The target is Rpo8, a subunit of the DNA-directed RNA polymerase of Sulfuracidifex metallicus. Its binding site spans several strands, their neighboring loops and part of a helix. The binder is a helical minibinder of 64 residues.

Target sequence: MLNTIDGLNEQCEITSINKGTLKGILLVEMHCEKREIIFDIVNDINTFTEKEKVNVVLSKIRPEFGPEDFCGHGYIVTQKKNESGLVTIISIFGLLVKIIDKDDNNLIKDTNLNIMDHIYFCVKKAK

Starting binder: MKEIDELTIRVIALLRELKSPKIDYKKQYEENPNFKKLESVEELEKFFRDMFEEALELLKKLKS

Folding the sequences together gives this model.
């Protein structure tokens, strides 16, 4: 994949929503086909619930989104391998998105993205 | 990922973001309908600055 609108568009299911370590932040965990995604959302703006089906989008181009969706513009901070797998970290003004690839998947390589690229991370309601 | 590593990444990422022009906060506020639930650009900026301070304090406690 060699075009600039590459990135991720993957269906996911929210498996848990819990209070995070920092005040006013929720941790939203999602199980997707090729990866698990855990992201911070501001508690006061959250519209998501457990078991909800969503589309997760990573894109250099601003995607369309509605008022119940979450979209933030941030950057890819790092990718590192650990016990859980290959983890990509995105920061949206300090709100973290942790993307843990399953098996042999590699988000950065598969989506033609690079460390320190600026991207949109969106979690969109399914229908 | 260990809690201290995550807090470290958060602090570094926030420092980089806080050194950005004020335009970045305004851009985020205007382009994300969810952030408009925070009453103003100033409230958004305050939220992220308060988050940075909290993260830094937690990181100091873990390193002590």

On the target, the site includes the aromatic Phe70, Tyr75 and Phe93, the aliphatic Leu22, Ile89 and Leu96, and the charged Asp40, Arg62 and Lys98. All structures here are computed, and every effect on binding is a prediction drawn from them rather than a measurement.

## Step 1: R10E

With R10E, predicted affinity decreases relative to the starting design. Arg10, in the binder's first helix, forms a salt bridge with the target's Asp40, hydrogen-bonds to the Gly94 backbone and lies against Leu22 and Leu96. The variant cannot be placed reliably, plausibly because glutamate repels Asp40 and cannot donate that hydrogen bond.

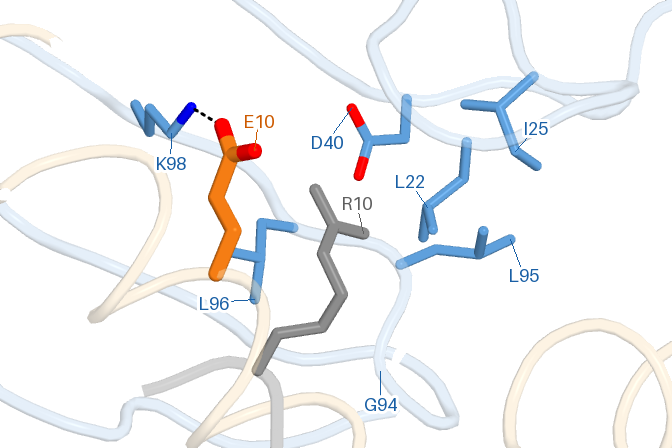
R10E near the target's Asp40, Gly94 and Leu96, with the old side chain gray, the new one orange and target residues blue. These views use one predicted model apiece and draw its polar contacts as dashes; only those that persist from model to model count as bonds in the text.

## Step 2: E17L

E17L leaves predicted affinity about level, so the starting design stays. Glu17, also in helix 1, rests against the target's Tyr75 and Phe93, while leucine reaches only Phe93. Elsewhere, contacts with those two rings are lost and one with target Leu95 appears. Extra hydrophobicity brings no evident benefit here.

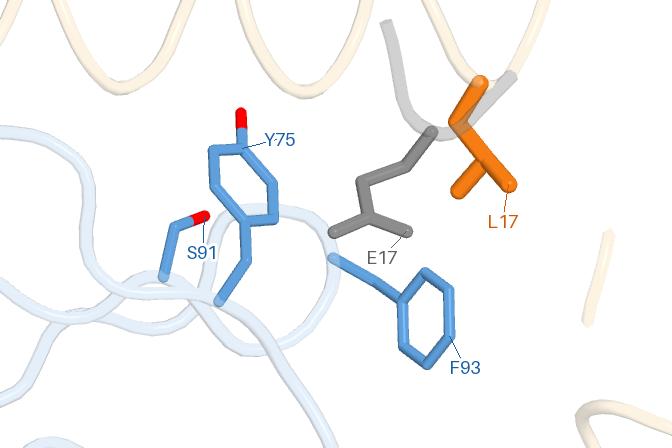
E17L beside the target's Tyr75, Ser91 and Phe93.

## Step 3: N32Y

N32Y is far inferior by the score. Asn32, in the loop between binder helices 2 and 3, hydrogen-bonds to the backbone of the target's Cys71. Tyrosine yields no dependable model of the complex, suggesting that a large ring cannot replace a compact amide so close to the target's main chain.

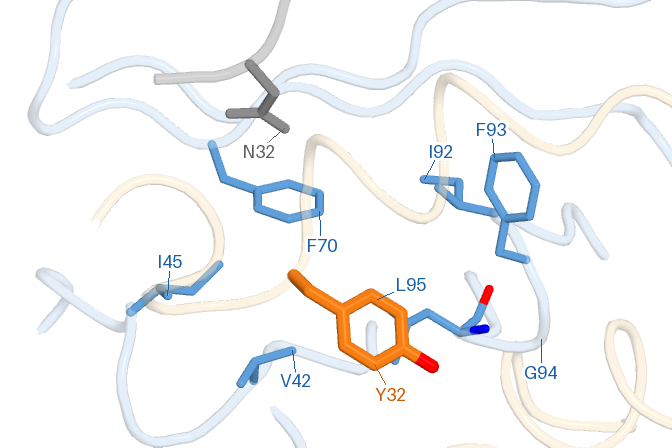
N32Y laid onto the earlier design's pose, near the target's Phe70, Ile92 and Phe93.

## Step 4: P33G and A55I

Together, P33G and A55I decrease predicted affinity sharply. Pro33 begins helix 3 against the target's Phe65 and Pro67, and Ala55 in helix 4 touches target Leu22. The variant's placement is uncertain. Glycine may loosen the helix start or isoleucine may crowd Leu22, but the two effects cannot be separated.

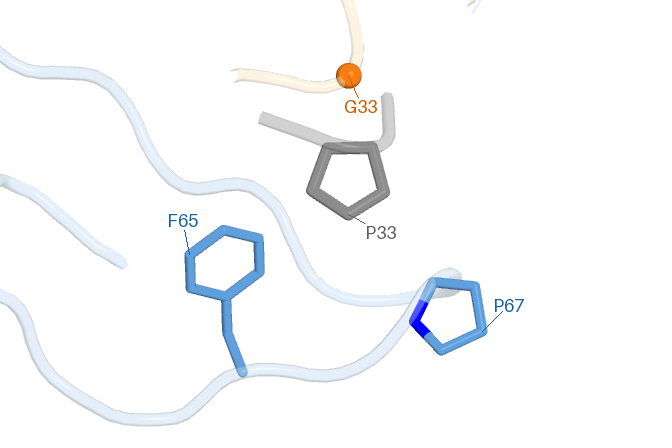
P33G laid onto the earlier design's pose, beside the target's Phe65 and Pro67.

## Step 5: M51F

Predicted affinity decreases steeply with M51F. Met51, in helix 4, nestles among the target's Leu22, Ile25, Gly94 and Leu95. With phenylalanine, no convincing binding arrangement emerges. A flexible chain probably adapts to this hydrophobic patch in a way that a rigid ring cannot.

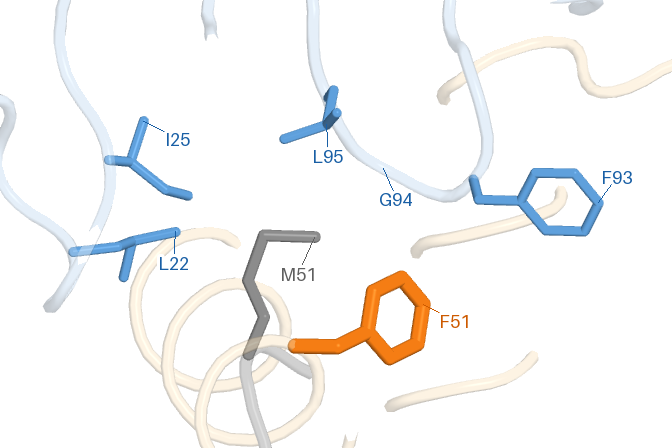
M51F laid onto the earlier design's pose, among the target's Leu22, Ile25, Gly94 and Leu95.

## Step 6: E6F

E6F scores about the same as the running best and is not kept. Glu6, early in helix 1, touches the target's Leu96 and forms a salt bridge with Lys98. Phenylalanine gives up the bridge but contacts both residues and Ile89, while binder Glu3 gains a hydrogen bond to target Thr21. These gains may offset the lost charge pair.

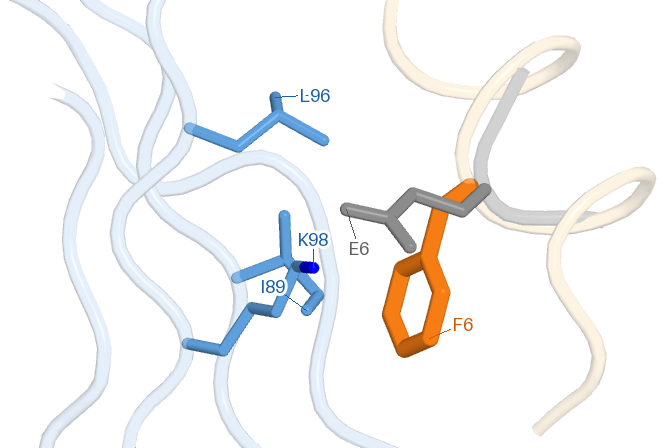
E6F beside the target's Ile89, Leu96 and Lys98.

## Step 7: Q28M

Q28M makes little difference to predicted affinity and is set aside. Gln28, in helix 2, touches the target's His73 and Phe93 and hydrogen-bonds to the His73 backbone. Methionine retains only Phe93, so the hydrogen bond appears dispensable in this design.

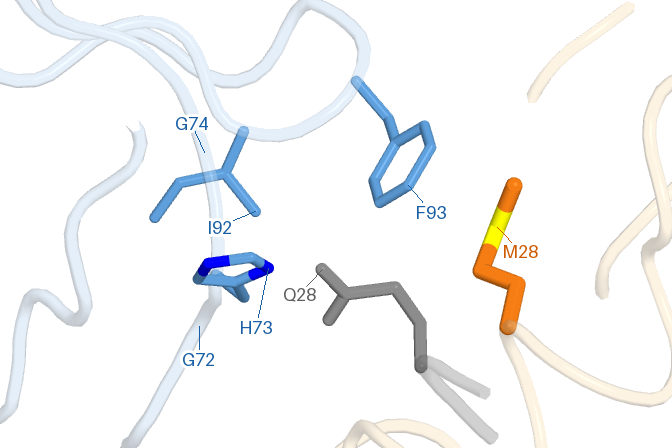
Q28M near the target's His73 and Phe93.

## Step 8: E31Q and N32H

The pair E31Q and N32H is much inferior by the score. Glu31, at the end of helix 2, hydrogen-bonds to the target's Tyr120 and, through its own backbone, to Arg62. Asn32 bonds to the backbone of target Cys71. The variant has no trustworthy pose. A second ring at position 32 fits the pattern of step 3, although the lost charge at 31 could also matter.

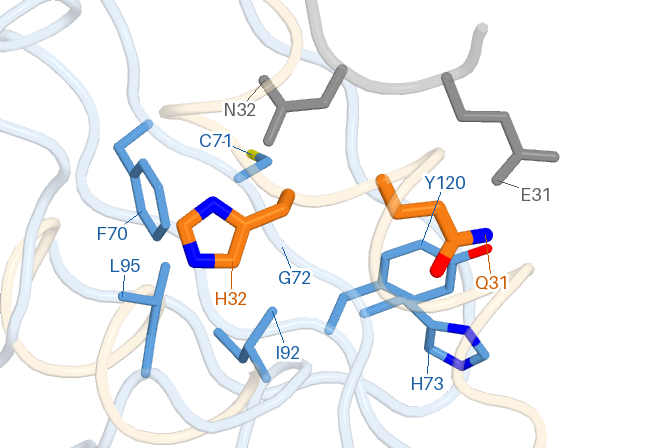
E31Q and N32H laid onto the earlier design's pose, near the target's Cys71, His73 and Tyr120.

## Step 9: I9V

Predicted affinity holds roughly steady with I9V, and isoleucine stays. Ile9, in helix 1, packs against the target's Ile89, whereas the shorter valine only grazes Ile89 and Val77. Close packing here seems to contribute little.

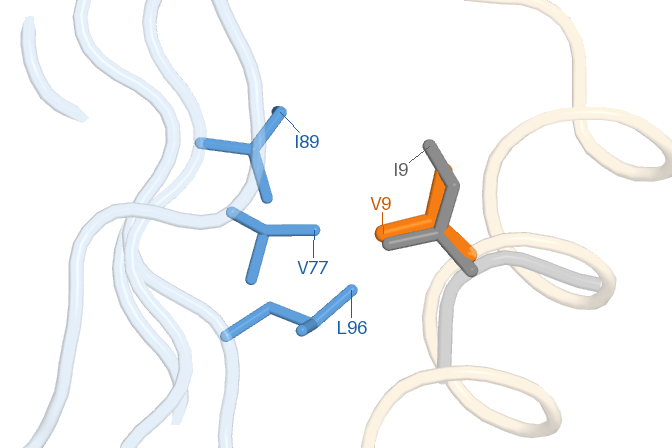
I9V near the target's Val77, Ile89 and Leu96.

## Step 10: N34D

N34D decreases predicted affinity. Asn34, in helix 3, touches the target's Ile45 and hydrogen-bonds to the backbones of Pro67 and Asp69. The aspartate variant is not docked with any certainty. A negative charge is probably unwelcome between a hydrophobic side chain and the target's acidic Glu68 and Asp69.

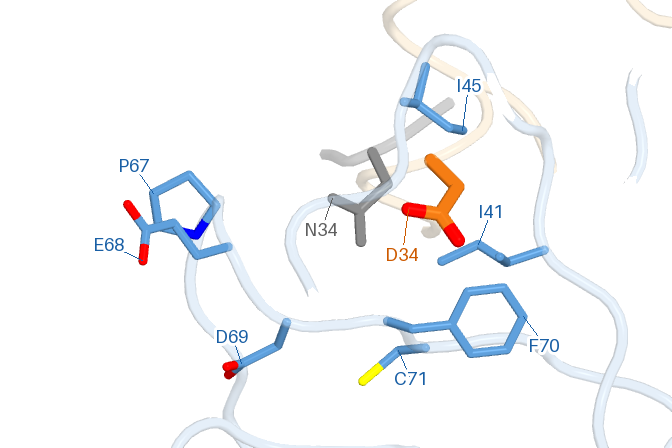
N34D near the target's Ile45, Pro67, Glu68, Asp69 and Phe70.

## Step 11: L14Q

With L14Q, predicted affinity increases, and this variant becomes the running best. Leu14, in helix 1, simply rests on the target's Phe93. Glutamine keeps that contact, reaches Gly94 and hydrogen-bonds to the Phe93 backbone. The gain likely comes from an amide that can both lie against the ring and pair with the main chain.

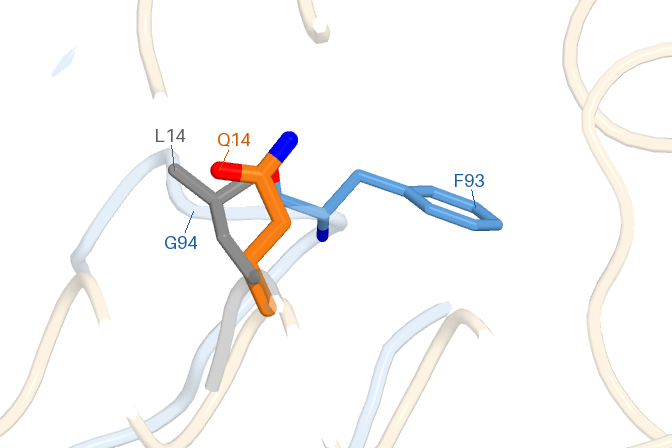
L14Q beside the target's Phe93 and Gly94.

## Step 12: P33I

Added to the L14Q design, P33I is far inferior by the score. Pro33 here contacts the target's Phe65, and isoleucine leaves the binder without a well-defined position. Since isoleucine is also hydrophobic, proline's compact shape or its constraint on the start of helix 3 is probably what counts.

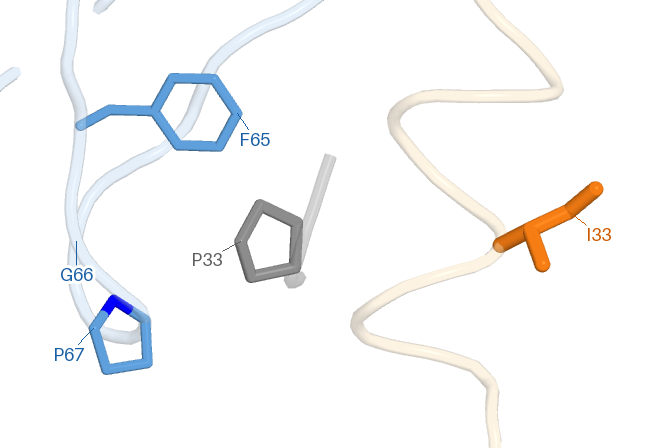
P33I laid onto the earlier design's pose, near the target's Phe65, Gly66 and Pro67.

## Step 13: I23F and F48L

I23F with F48L is superior by the score, and both mutations join L14Q in the running best. Ile23, in the loop after helix 1, touches the target's Gly74, Phe93 and His118, while Phe48 in helix 4 touches Phe93 and Leu95. Each replacement contacts only Phe93.

Elsewhere, binder Arg16 gains contact with target Met116, and binder Glu6 is no longer close to the like-charged target Asp40, though binder Glu31 loses its bond to target Tyr120. The fit around Phe93 may improve, but neither mutation can be credited alone.

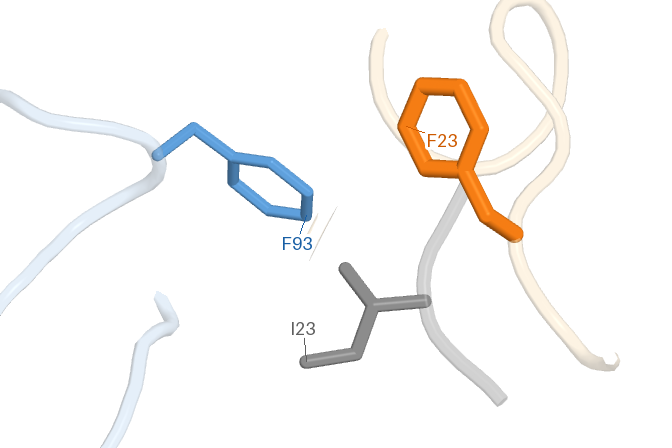
I23F beside the target's Phe93, with the old binder laid onto the new pose.

## Step 14: A13Q

A13Q brings a large decrease in predicted affinity. Ala13, in the middle of helix 1, lies against the target's Tyr75. No reliable complex is obtained with glutamine, most likely because there is little room for more than a methyl group.

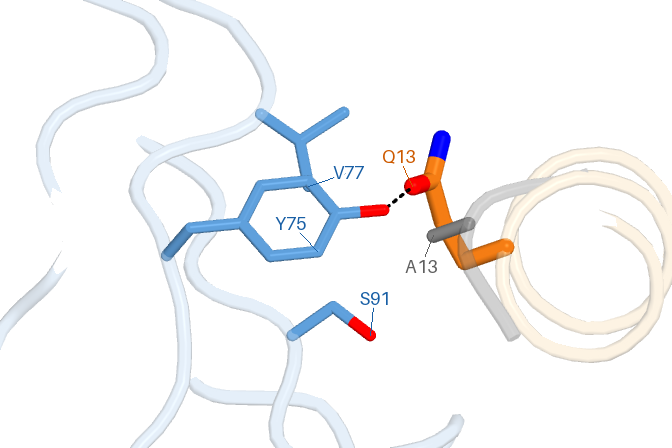
A13Q near the target's Tyr75, Val77 and Ser91.

## Step 15: E6R

Predicted affinity decreases with E6R. Arginine keeps Glu6's contact with the target's Leu96 but trades the Lys98 salt bridge for one with Asp40, and binder Ile9 shifts from target Ile89 to Leu96. Phenylalanine lost the Lys98 bridge without penalty, so the cost may lie in adding positive charge near target Lys98 and binder Arg10.

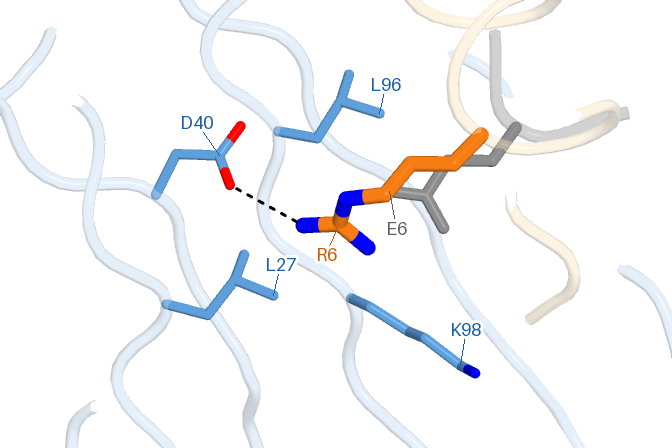
E6R near the target's Asp40, Leu96 and Lys98.

## Step 16: N34L

N34L increases predicted affinity greatly and is carried into the running best. Asn34 by now touches the target's Ile45 and Phe70 and makes a backbone-to-backbone hydrogen bond with Cys71. Leucine keeps Phe70 and that bond but loses Ile45. Binder Met1 and Leu18 gain contacts with target Lys98 and Phe93, respectively.

The contacts alone do not explain so large a gain. Burying a nonpolar side chain against Phe70 is probably easier than burying an amide, which also fits the decrease seen with aspartate.

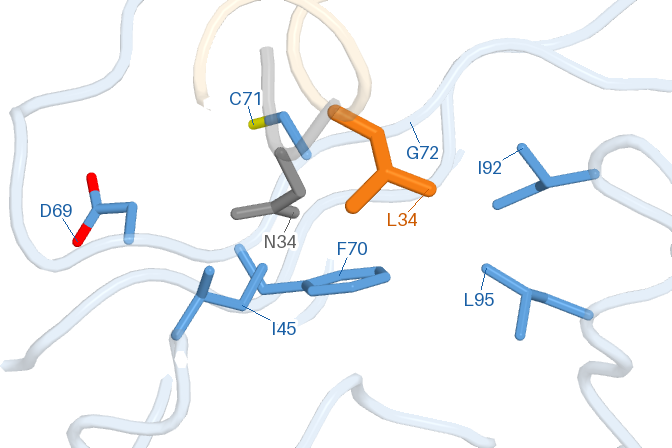
N34L near the target's Ile45, Phe70 and Cys71.

## Step 17: I9R

I9R is markedly inferior by the score. Ile9 still sits on the target's Ile89, and with arginine the binding mode becomes uncertain. Valine was tolerated, so this hydrophobic spot seems to accept a smaller side chain but not a long, charged one.

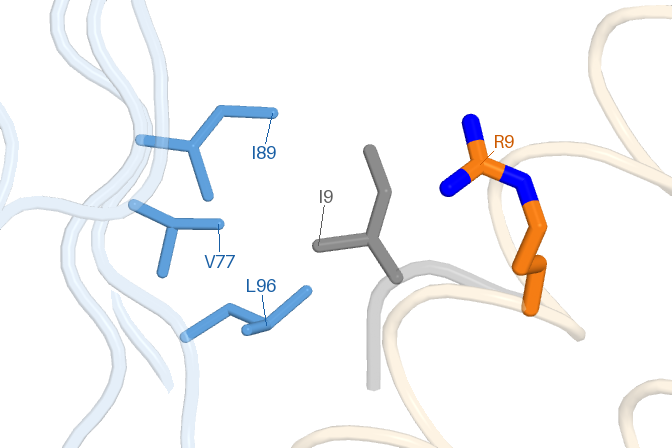
I9R laid onto the earlier design's pose, near the target's Val77, Ile89 and Leu96.

## Step 18: P33Y

With P33Y, predicted affinity decreases substantially. Pro33 now fits among the target's Arg62, Phe65, Cys71 and Tyr120. Tyrosine keeps only Phe65 of these, adding contact with Pro67 and a hydrogen bond to its backbone. Binder Glu31 and Asn32 also lose interactions with target Arg62 and His73, suggesting that the larger residue displaces the whole turn.

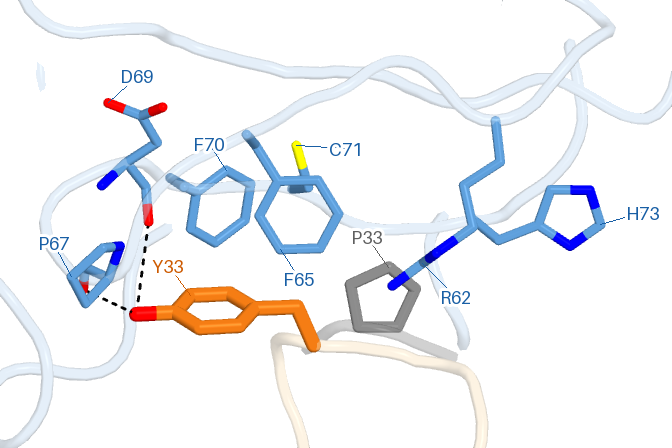
P33Y near the target's Arg62, Phe65, Pro67 and Cys71.

## Step 19: E17Q and P33Y

Combining E17Q with P33Y is far inferior to the running best by the score. Gln17 preserves Glu17's contacts with the target's Tyr75, Ser91 and Phe93 and adds a hydrogen bond to the Ser91 backbone. Tyr33 again loses target Arg62, Cys71 and Tyr120, and binder Leu34 loses its backbone bond to Cys71. P33Y alone causes a large drop, so it probably accounts for this one, leaving the effect of E17Q unclear.

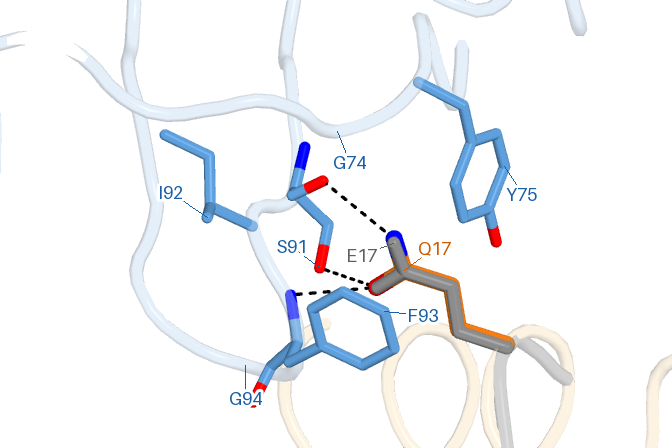
E17Q near the target's Tyr75, Ser91 and Phe93.

## What the predictions favor

The best design overall comes from step 16 and carries L14Q, I23F, F48L and N34L. Its predicted affinity is far above that of the starting design, and its interface is modeled with confidence.

Final binder: MKEIDELTIRVIAQLRELKSPKFDYKKQYEENPLFKKLESVEELEKFLRDMFEEALELLKKLKS

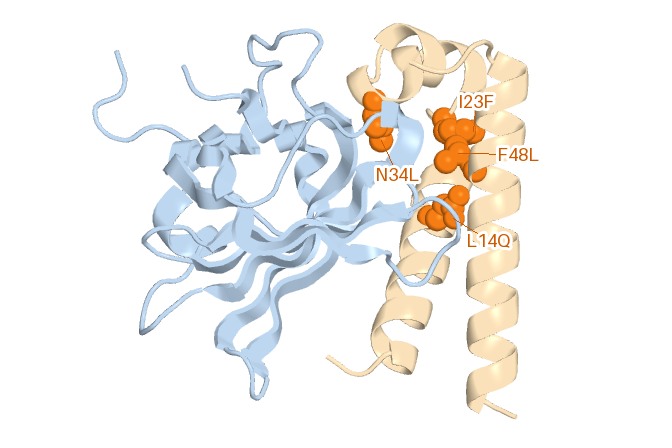
The final complex, with the target pale blue, the binder pale orange and side chains that differ from the start shown as orange spheres.

The target's Phe93 is the hub of the modeled interface. The predictions favor surrounding it with hydrophobic binder residues, including Phe23 and Leu48 as a pair, while Gln14 bonds to its backbone. Along helix 1, they favor arginine at 10 for the target's Asp40 and Gly94, a small residue at 13 against Tyr75, and an aliphatic one at 9 by Ile89. Flexible Met51 suits the target's Leu22 and Leu95 patch.

Near the target's Phe65, Phe70 and Cys71, the preferred binder sequence is compact Asn32, rigid Pro33 and nonpolar Leu34. Binder positions 6, 17 and 28 each tolerate a hydrophobic replacement in the starting design, without gain. The changes to avoid, by these predictions, are negative charge at 10 or 34, arginine at 6 or 9, added bulk at 13, 32 or 51, and replacement of Pro33.